Design review of a minibinder against an HTH cro/C1-type domain-containing protein

Target sequence (HTH cro/C1-type domain-containing protein, possibly a single domain of it): MPIVVDIDVMLARRKMSVGELAERVGITPANLAVLKNGRAKAVRFTTLAALCEVLGCQPGDLLRWEPDERGAEARPGGPAAAEEAVEA

Starting binder sequence: SNDAEMALLILEDLVKNEDPEYNSPEMIEDIREGVGKASKEELRKMRETAKKIKNPELRERLQRIIDAAQ

Folding the sequences together gives this model.
Amino acid sequence: MPIVVDIDVMLARRKMSVGELAERVGITPANLAVLKNGRAKAVRFTTLAALCEVLGCQPGDLLRWEPDERGAEARPGGPAAAEEAVEA
Amino acid sequence: SNDAEMALLILEDLVKNEDPEYNSPEMIEDIREGVGKASKEELRKMRETAKKIKNPELRERLQRIIDAAQ
């Protein structure tokens, strides 16, 4: 269901902590966690660009669509969440 | 783990913030994710940090999440 920002591989490759990533990108740990766990309703292109710059990669290296959530009966992010517009 | 480290950082931010908009369902679930992947040492740190959260409802809710992961 969600789009996830898969940063773990790139963090390992760069030997970078999640705290350092959040600081260098200029976002809070809470916002980074929402992106990483597929709970974000939107992401700014400027944030995505900063992630790519800091991690040395392309957006396609980070973004993944995961249609199966495991424990999948949950529909909390279903059609109702989809009406949340791209905020920023 | 990265998830546990993020959860600890979120908890630390909650201690610093007096009345944050950080009480969202998404934030709670991200903390739960990190708690579920935390080592015993990481859980100990999370428990110590959560005690310092000033909002009592949020503090107690998060303490229950951390305690349930044992």

Every structure and outcome here comes from computer prediction, and none from a laboratory measurement.

The first candidate makes the binder edits E5->H and E26->M, and predicted binding falls sharply. In the starting design, which is the running best, E5 on helix 1 rests against the target's V18, and E26 on helix 2 against the target's R39. The edited binder cannot be placed reliably, so its contacts are unknown and neither edit can be singled out.

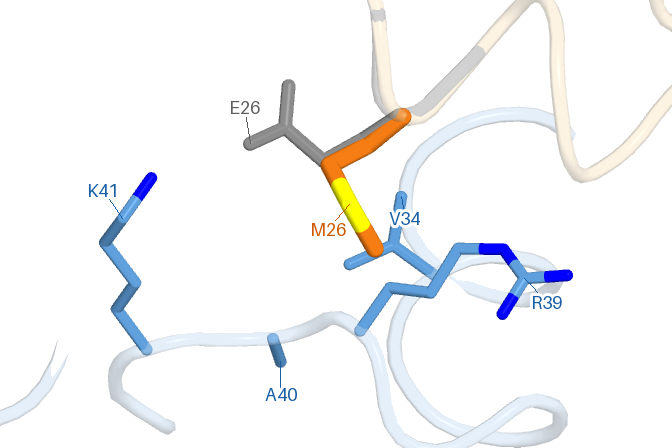
E26->M near target V34, R39 and K41, with the variant laid onto the earlier design's pose, the old side chain gray, the new one orange and target residues blue. Dashes in these pictures mark polar contacts in a single prediction; the text goes by what most predictions agree on, which may be fewer bonds.

With M6->F and D30->M, the modelled complex seems more loosely bound. Binder M6 lies against the target's V18, L32, A33 and K36, while binder D30 hydrogen-bonds to target N37 and the V34 backbone and forms a salt bridge with R39. No dependable pose emerges. A rigid ring may fit poorly where the flexible methionine sat, but the second edit could also contribute.

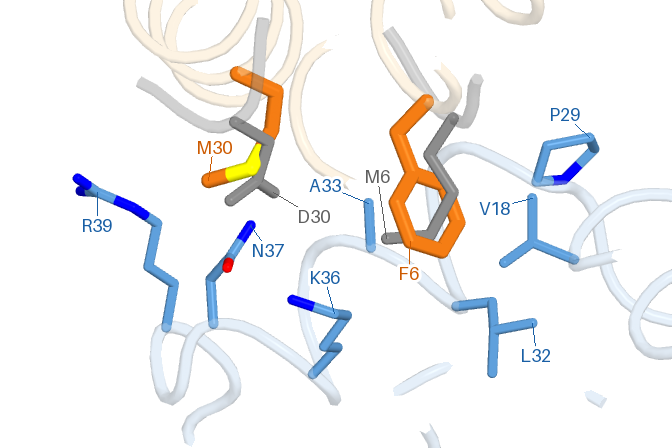
M6->F and D30->M among target V18, L32, A33, K36, N37 and R39.

Owing to L9->S and E29->D, the complex is predicted to weaken. Binder L9 touches the target's P29, and binder E29 touches the target's R39. The new pose is uncertain, though both replacements are shorter and may fall short of those partners.

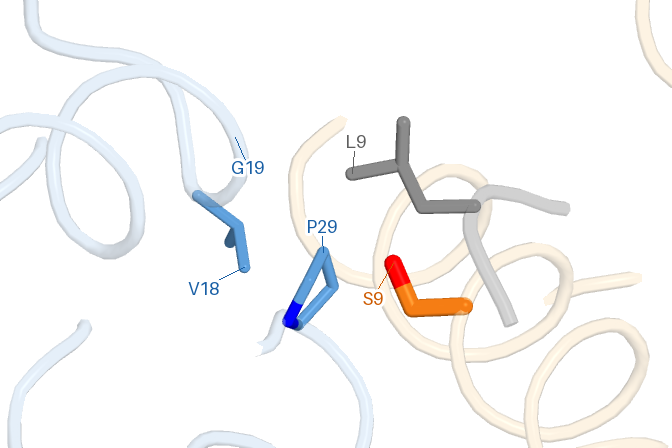
L9->S beside target V18, G19 and P29.

Predicted binding with D3->E, I10->L and D30->F holds about level, and the running best stays. Binder E3 only grazes target K36, where D3 made a salt bridge. Binder L10 keeps target P29 and A30 and adds A33, while F30 lies along target A33, V34, N37 and R39 without the aspartate's polar bonds. Elsewhere, binder L9 gains target G19 and M6 loses target L32, among other shifts. Gains and losses may roughly cancel.

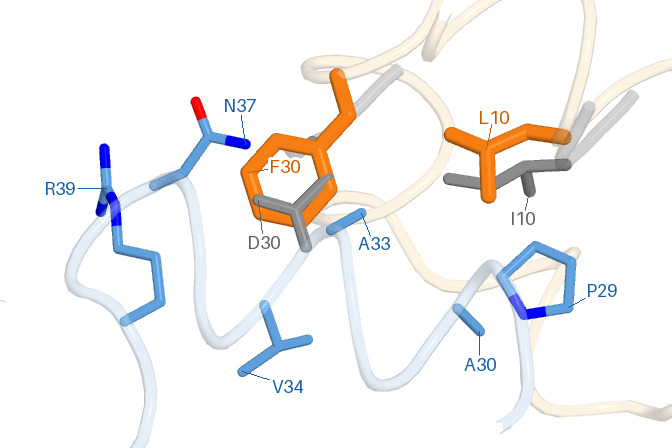
D30->F and I10->L against target P29, A30, A33, V34, N37 and R39.

The next candidate combines E5->A, D13->I and E26->R, and the predicted direction is steeply downward. Before the edits, binder E5 meets target V18, D13 brushes target P29, and E26 meets target R39. Afterward the binder has no reliable placement. An arginine beside R39 could be repelled, and alanine offers V18 little surface, but neither effect is tested alone.

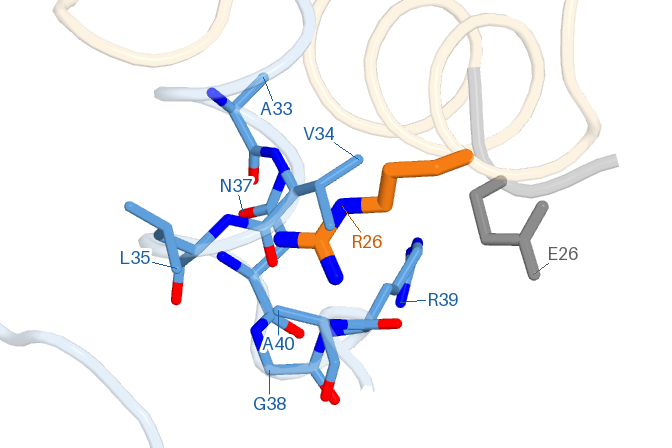
E26->R near target V34, N37 and R39, with the variant laid onto the earlier design's pose.

With N2->M and D30->S, the computed complex seems less tightly bound, and its pose is unresolved. Binder N2 hydrogen-bonds to the target's D8 and touches V18, and a methionine side chain cannot supply that bond. Since the D30->F candidate gives up the polar bonds at position 30 with no net cost, N2 is a plausible source of the loss, though an unproven one.

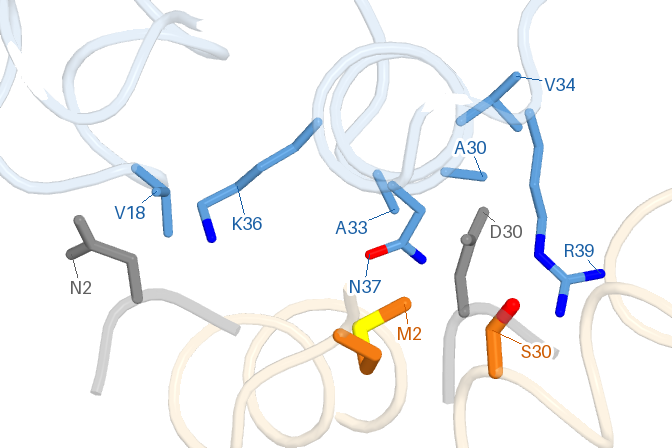
D30->S and N2->M with target V18, A33, V34, K36, N37 and R39.

After I10->V and D30->L, the complex is predicted to stay about as strong as before, and neither edit is kept. The smaller binder V10 retains target P29 but loses target A30, which binder M27 now touches. Binder L30 covers target A33, V34, N37 and R39, while E29 slips off R39. Again the aspartate's polar bonds appear replaceable by nonpolar contact.

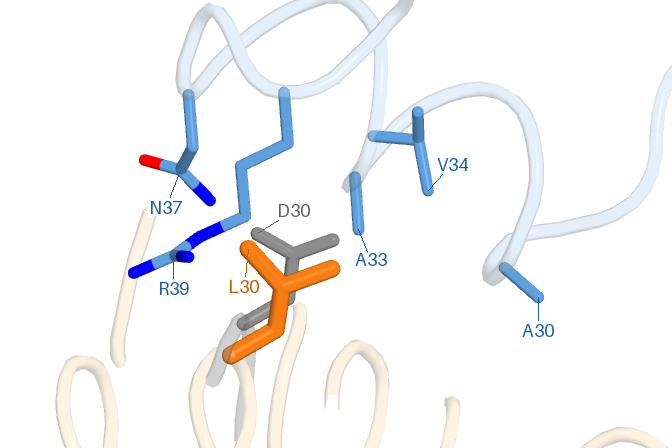
D30->L facing target A30, A33, V34, N37 and R39.

Predicted binding with M27->V and D30->A improves, and this candidate becomes the running best. In helix 2 of the binder, M27 has no steady contact, whereas V27 settles against the target's A30. The alanine at binder position 30 touches only target A33. Nearby, binder E26 gains target V34, and binder E33 gains a hydrogen bond to target N37. Compact nonpolar side chains may let the helix sit more snugly without burying a charge, but the two edits share the credit.

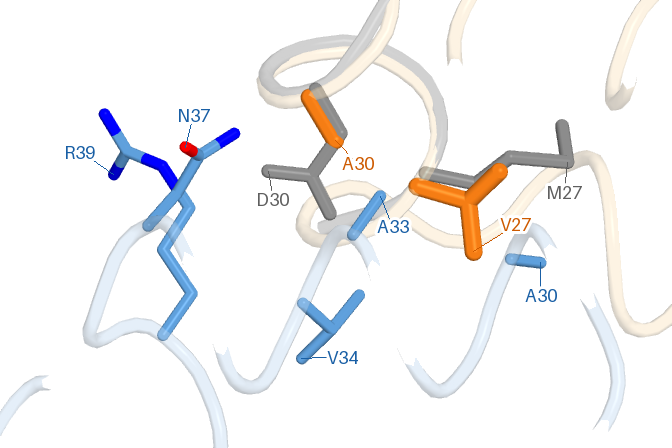
D30->A and M27->V opposite target A30, A33, V34, N37 and R39.

For M6->E and E29->R, the computed direction is strongly downward, with no trustworthy pose. In the running best, binder M6 sits among the target's nonpolar V18, L32 and A33, and binder E29 touches target R39. The edits probably bury a charge at the first site and bring like charges together at the second, and either could be costly.

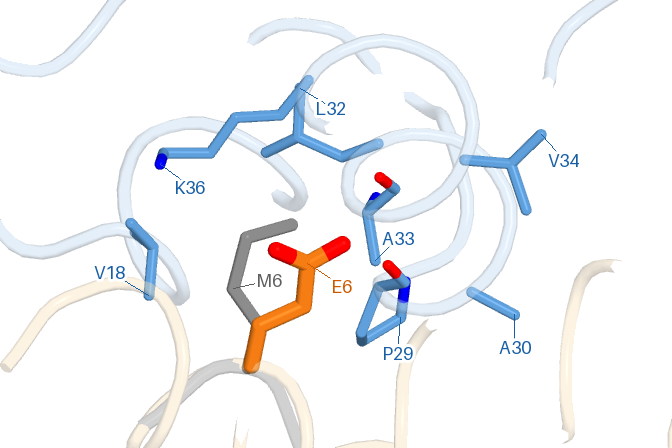
M6->E near target V18, P29, L32 and A33, with the variant laid onto the earlier design's pose.

With M6->L alone, the modelled complex seems more tightly bound, and the edit joins the running best. Binder L6 keeps the methionine's contacts with target V18, L32 and A33 and also reaches P29. The gain comes even though binder E33 loses its hydrogen bond to target N37. Leucine's branched end likely fills this nonpolar patch better than a linear side chain does.

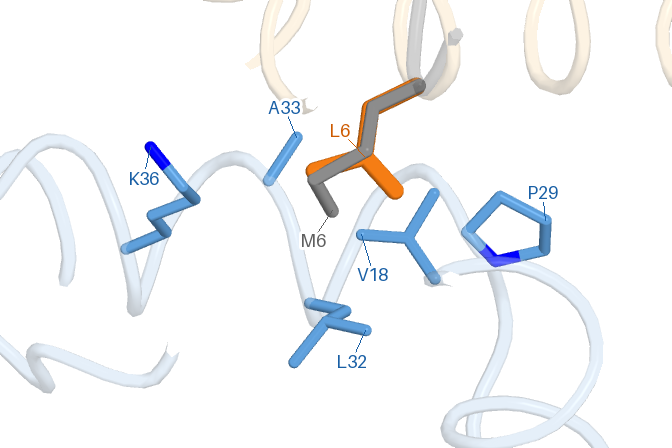
M6->L among target V18, P29, L32, A33 and K36.

Owing to L9->A, the complex weakens in the prediction. In the running best, binder L9 spans the target's V18 and P29, but alanine reaches only P29. As this is the only edit, it suggests that position 9 needs a side chain long enough to cover that surface.

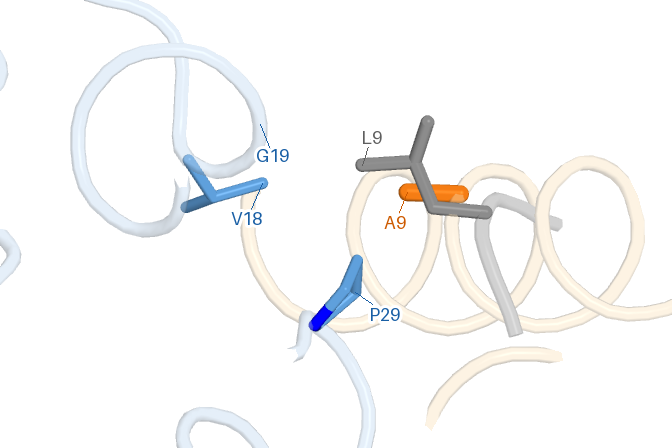
L9->A next to target V18, G19 and P29.

Predicted binding with N2->V and L6->D worsens greatly, and the binder's position becomes uncertain. Valine cannot make the hydrogen bond from binder N2 to target D8. Aspartate puts a charge where binder L6 meets target V18, P29, L32 and A33. The result echoes the candidate with glutamate at position 6, although both carry a second edit.

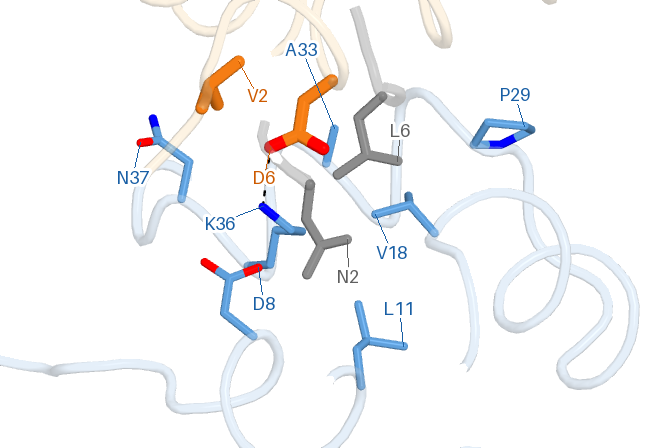
L6->D and N2->V with target D8, L11, V18, P29, A33 and K36.

A candidate with E5->D and L9->V sends predicted binding far downward. Binder D5 hardly reaches target V18, which E5 rested against, and V9 keeps target P29 but lets go of V18. Binder D13 also loses target P29. Shortening both side chains appears to leave V18 poorly covered, consistent with the L9->A result.

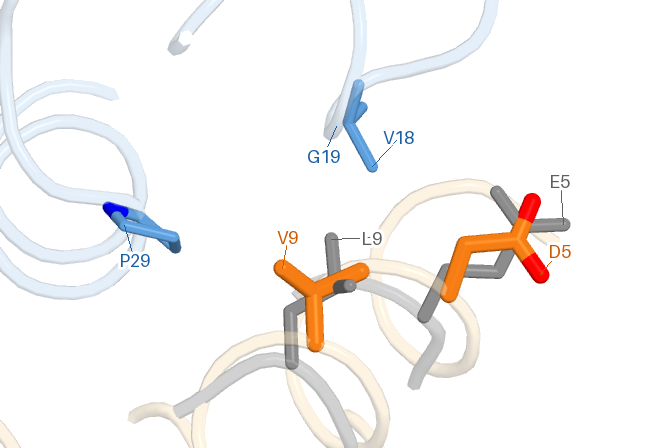
L9->V and E5->D beside target V18, G19 and P29.

With E5->V, N17->S and N23->E, the computed complex seems more firmly bound, and all three edits enter the running best. Binder V5 touches target V18 as E5 did, but with a wholly nonpolar side chain that may suit it better. Binder positions 17 and 23 lie in a loop and make no steady target contact before or after. The valine is the simplest explanation, though indirect effects of the loop edits cannot be excluded.

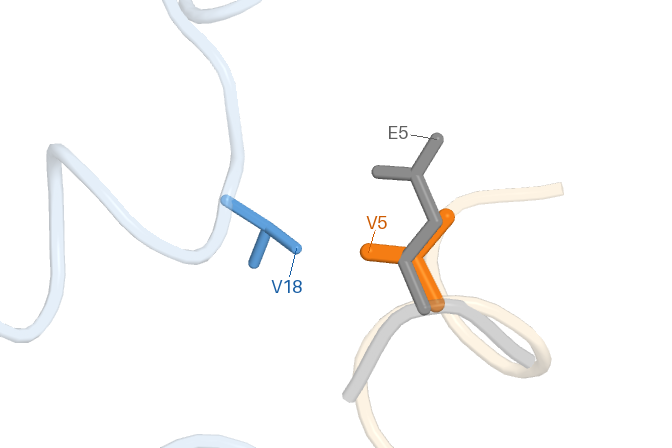
E5->V against target V18.

Owing to E26->W and E33->V, the complex is predicted to strengthen, and both edits are carried forward. Binder E26 touches target V34 and R39 and forms a salt bridge with K41, whereas W26 keeps only R39. Binder V33 just skims target N37, giving up the glutamate's hydrogen bond to it and salt bridge with R39. Binder E29 now makes a salt bridge with R39, and D13 loses target P29. A tryptophan ring can lie favorably against an arginine, but with so much lost, the contacts do not fully explain the gain.

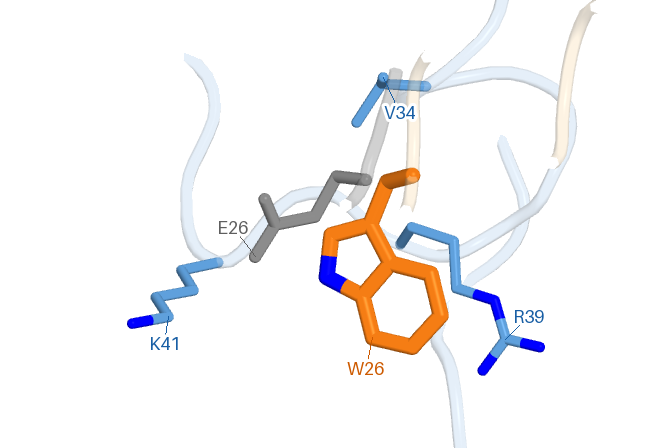
E26->W with target V34, R39 and K41.

Predicted binding with D3->E, L6->V and A30->I worsens markedly, leaving no credible pose. In the running best, binder D3 pairs with target K36, L6 fills the patch around target L32, and binder A30 lightly touches target A33 and N37. Valine may be too short for the patch, and glutamate may lose the salt bridge as it did earlier. Bulk at position 30 is harder to blame, since candidates with leucine or phenylalanine there held level.

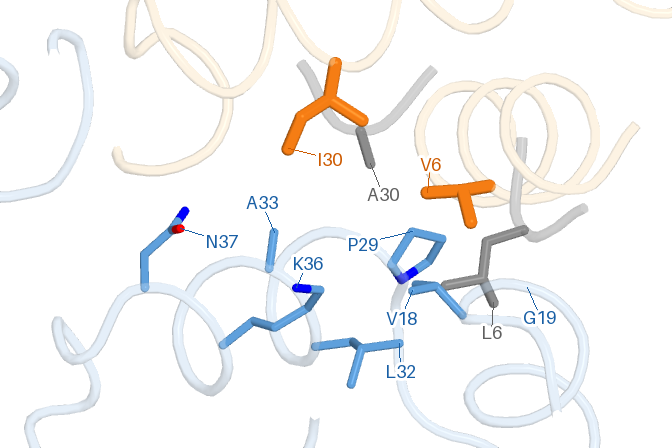
L6->V and A30->I near target V18, P29, L32, A33, K36 and N37.

For I10->L on its own, the predicted direction is sharply downward. Binder L10 still touches target P29 and A30, but the pose shifts: binder L6 loses target L32, V27 loses target A30, and E29 loses contact with target R39. Isoleucine's shape may help seat both helices in this design. The same edit appeared in an earlier candidate that held level, so its cost seems to depend on the surrounding residues.

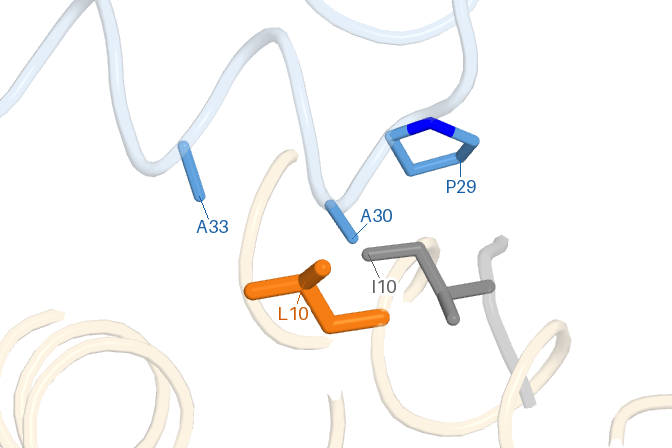
I10->L beside target P29, A30 and A33.

The overall best design carries E5->V, M6->L, N17->S, N23->E, E26->W, M27->V, D30->A and E33->V. It is predicted to bind far better than the starting design, and its modelled interface is confident.

Final binder sequence: SNDAVLALLILEDLVKSEDPEYESPWVIEAIRVGVGKASKEELRKMRETAKKIKNPELRERLQRIIDAAQ

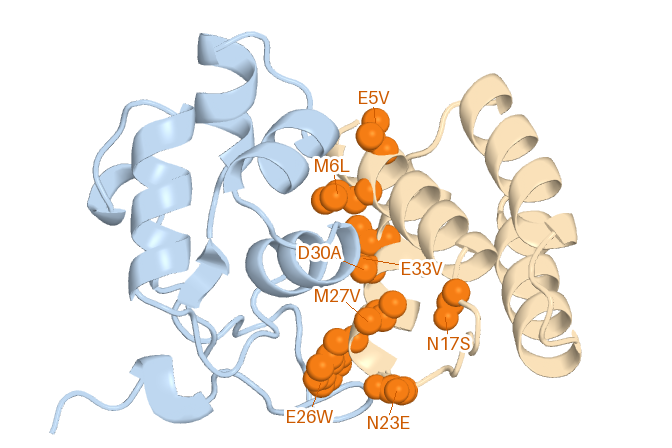
The whole final complex, with the target pale blue, the binder pale orange and side chains that differ from the start as orange spheres.

The predictions favor a binder that covers the target's nonpolar V18, P29, A30, L32 and A33 with well-fitted aliphatic side chains. On binder helix 1, the clearest evidence, from single edits, supports leucine at 6, leucine at 9 and isoleucine at 10. Valine at 5 adds nonpolar contact with target V18, while binder N2 hydrogen-bonds to target D8 and binder D3 pairs with target K36. On helix 2, the favored arrangement has valine at 27 against target A30, alanine at 30, and tryptophan at 26 with glutamate at 29 against target R39. These latter preferences rest on combined edits and are less certain, and the starting polar bonds from binder positions 30 and 33 appear dispensable.

The predictions argue against shortening binder position 9 or swapping isoleucine for leucine at 10 in the final design. More tentatively, they disfavor a charged, aromatic or shorter side chain at 6, a nonpolar residue at 2, and arginine at 26 or 29, where it would face the target's R39.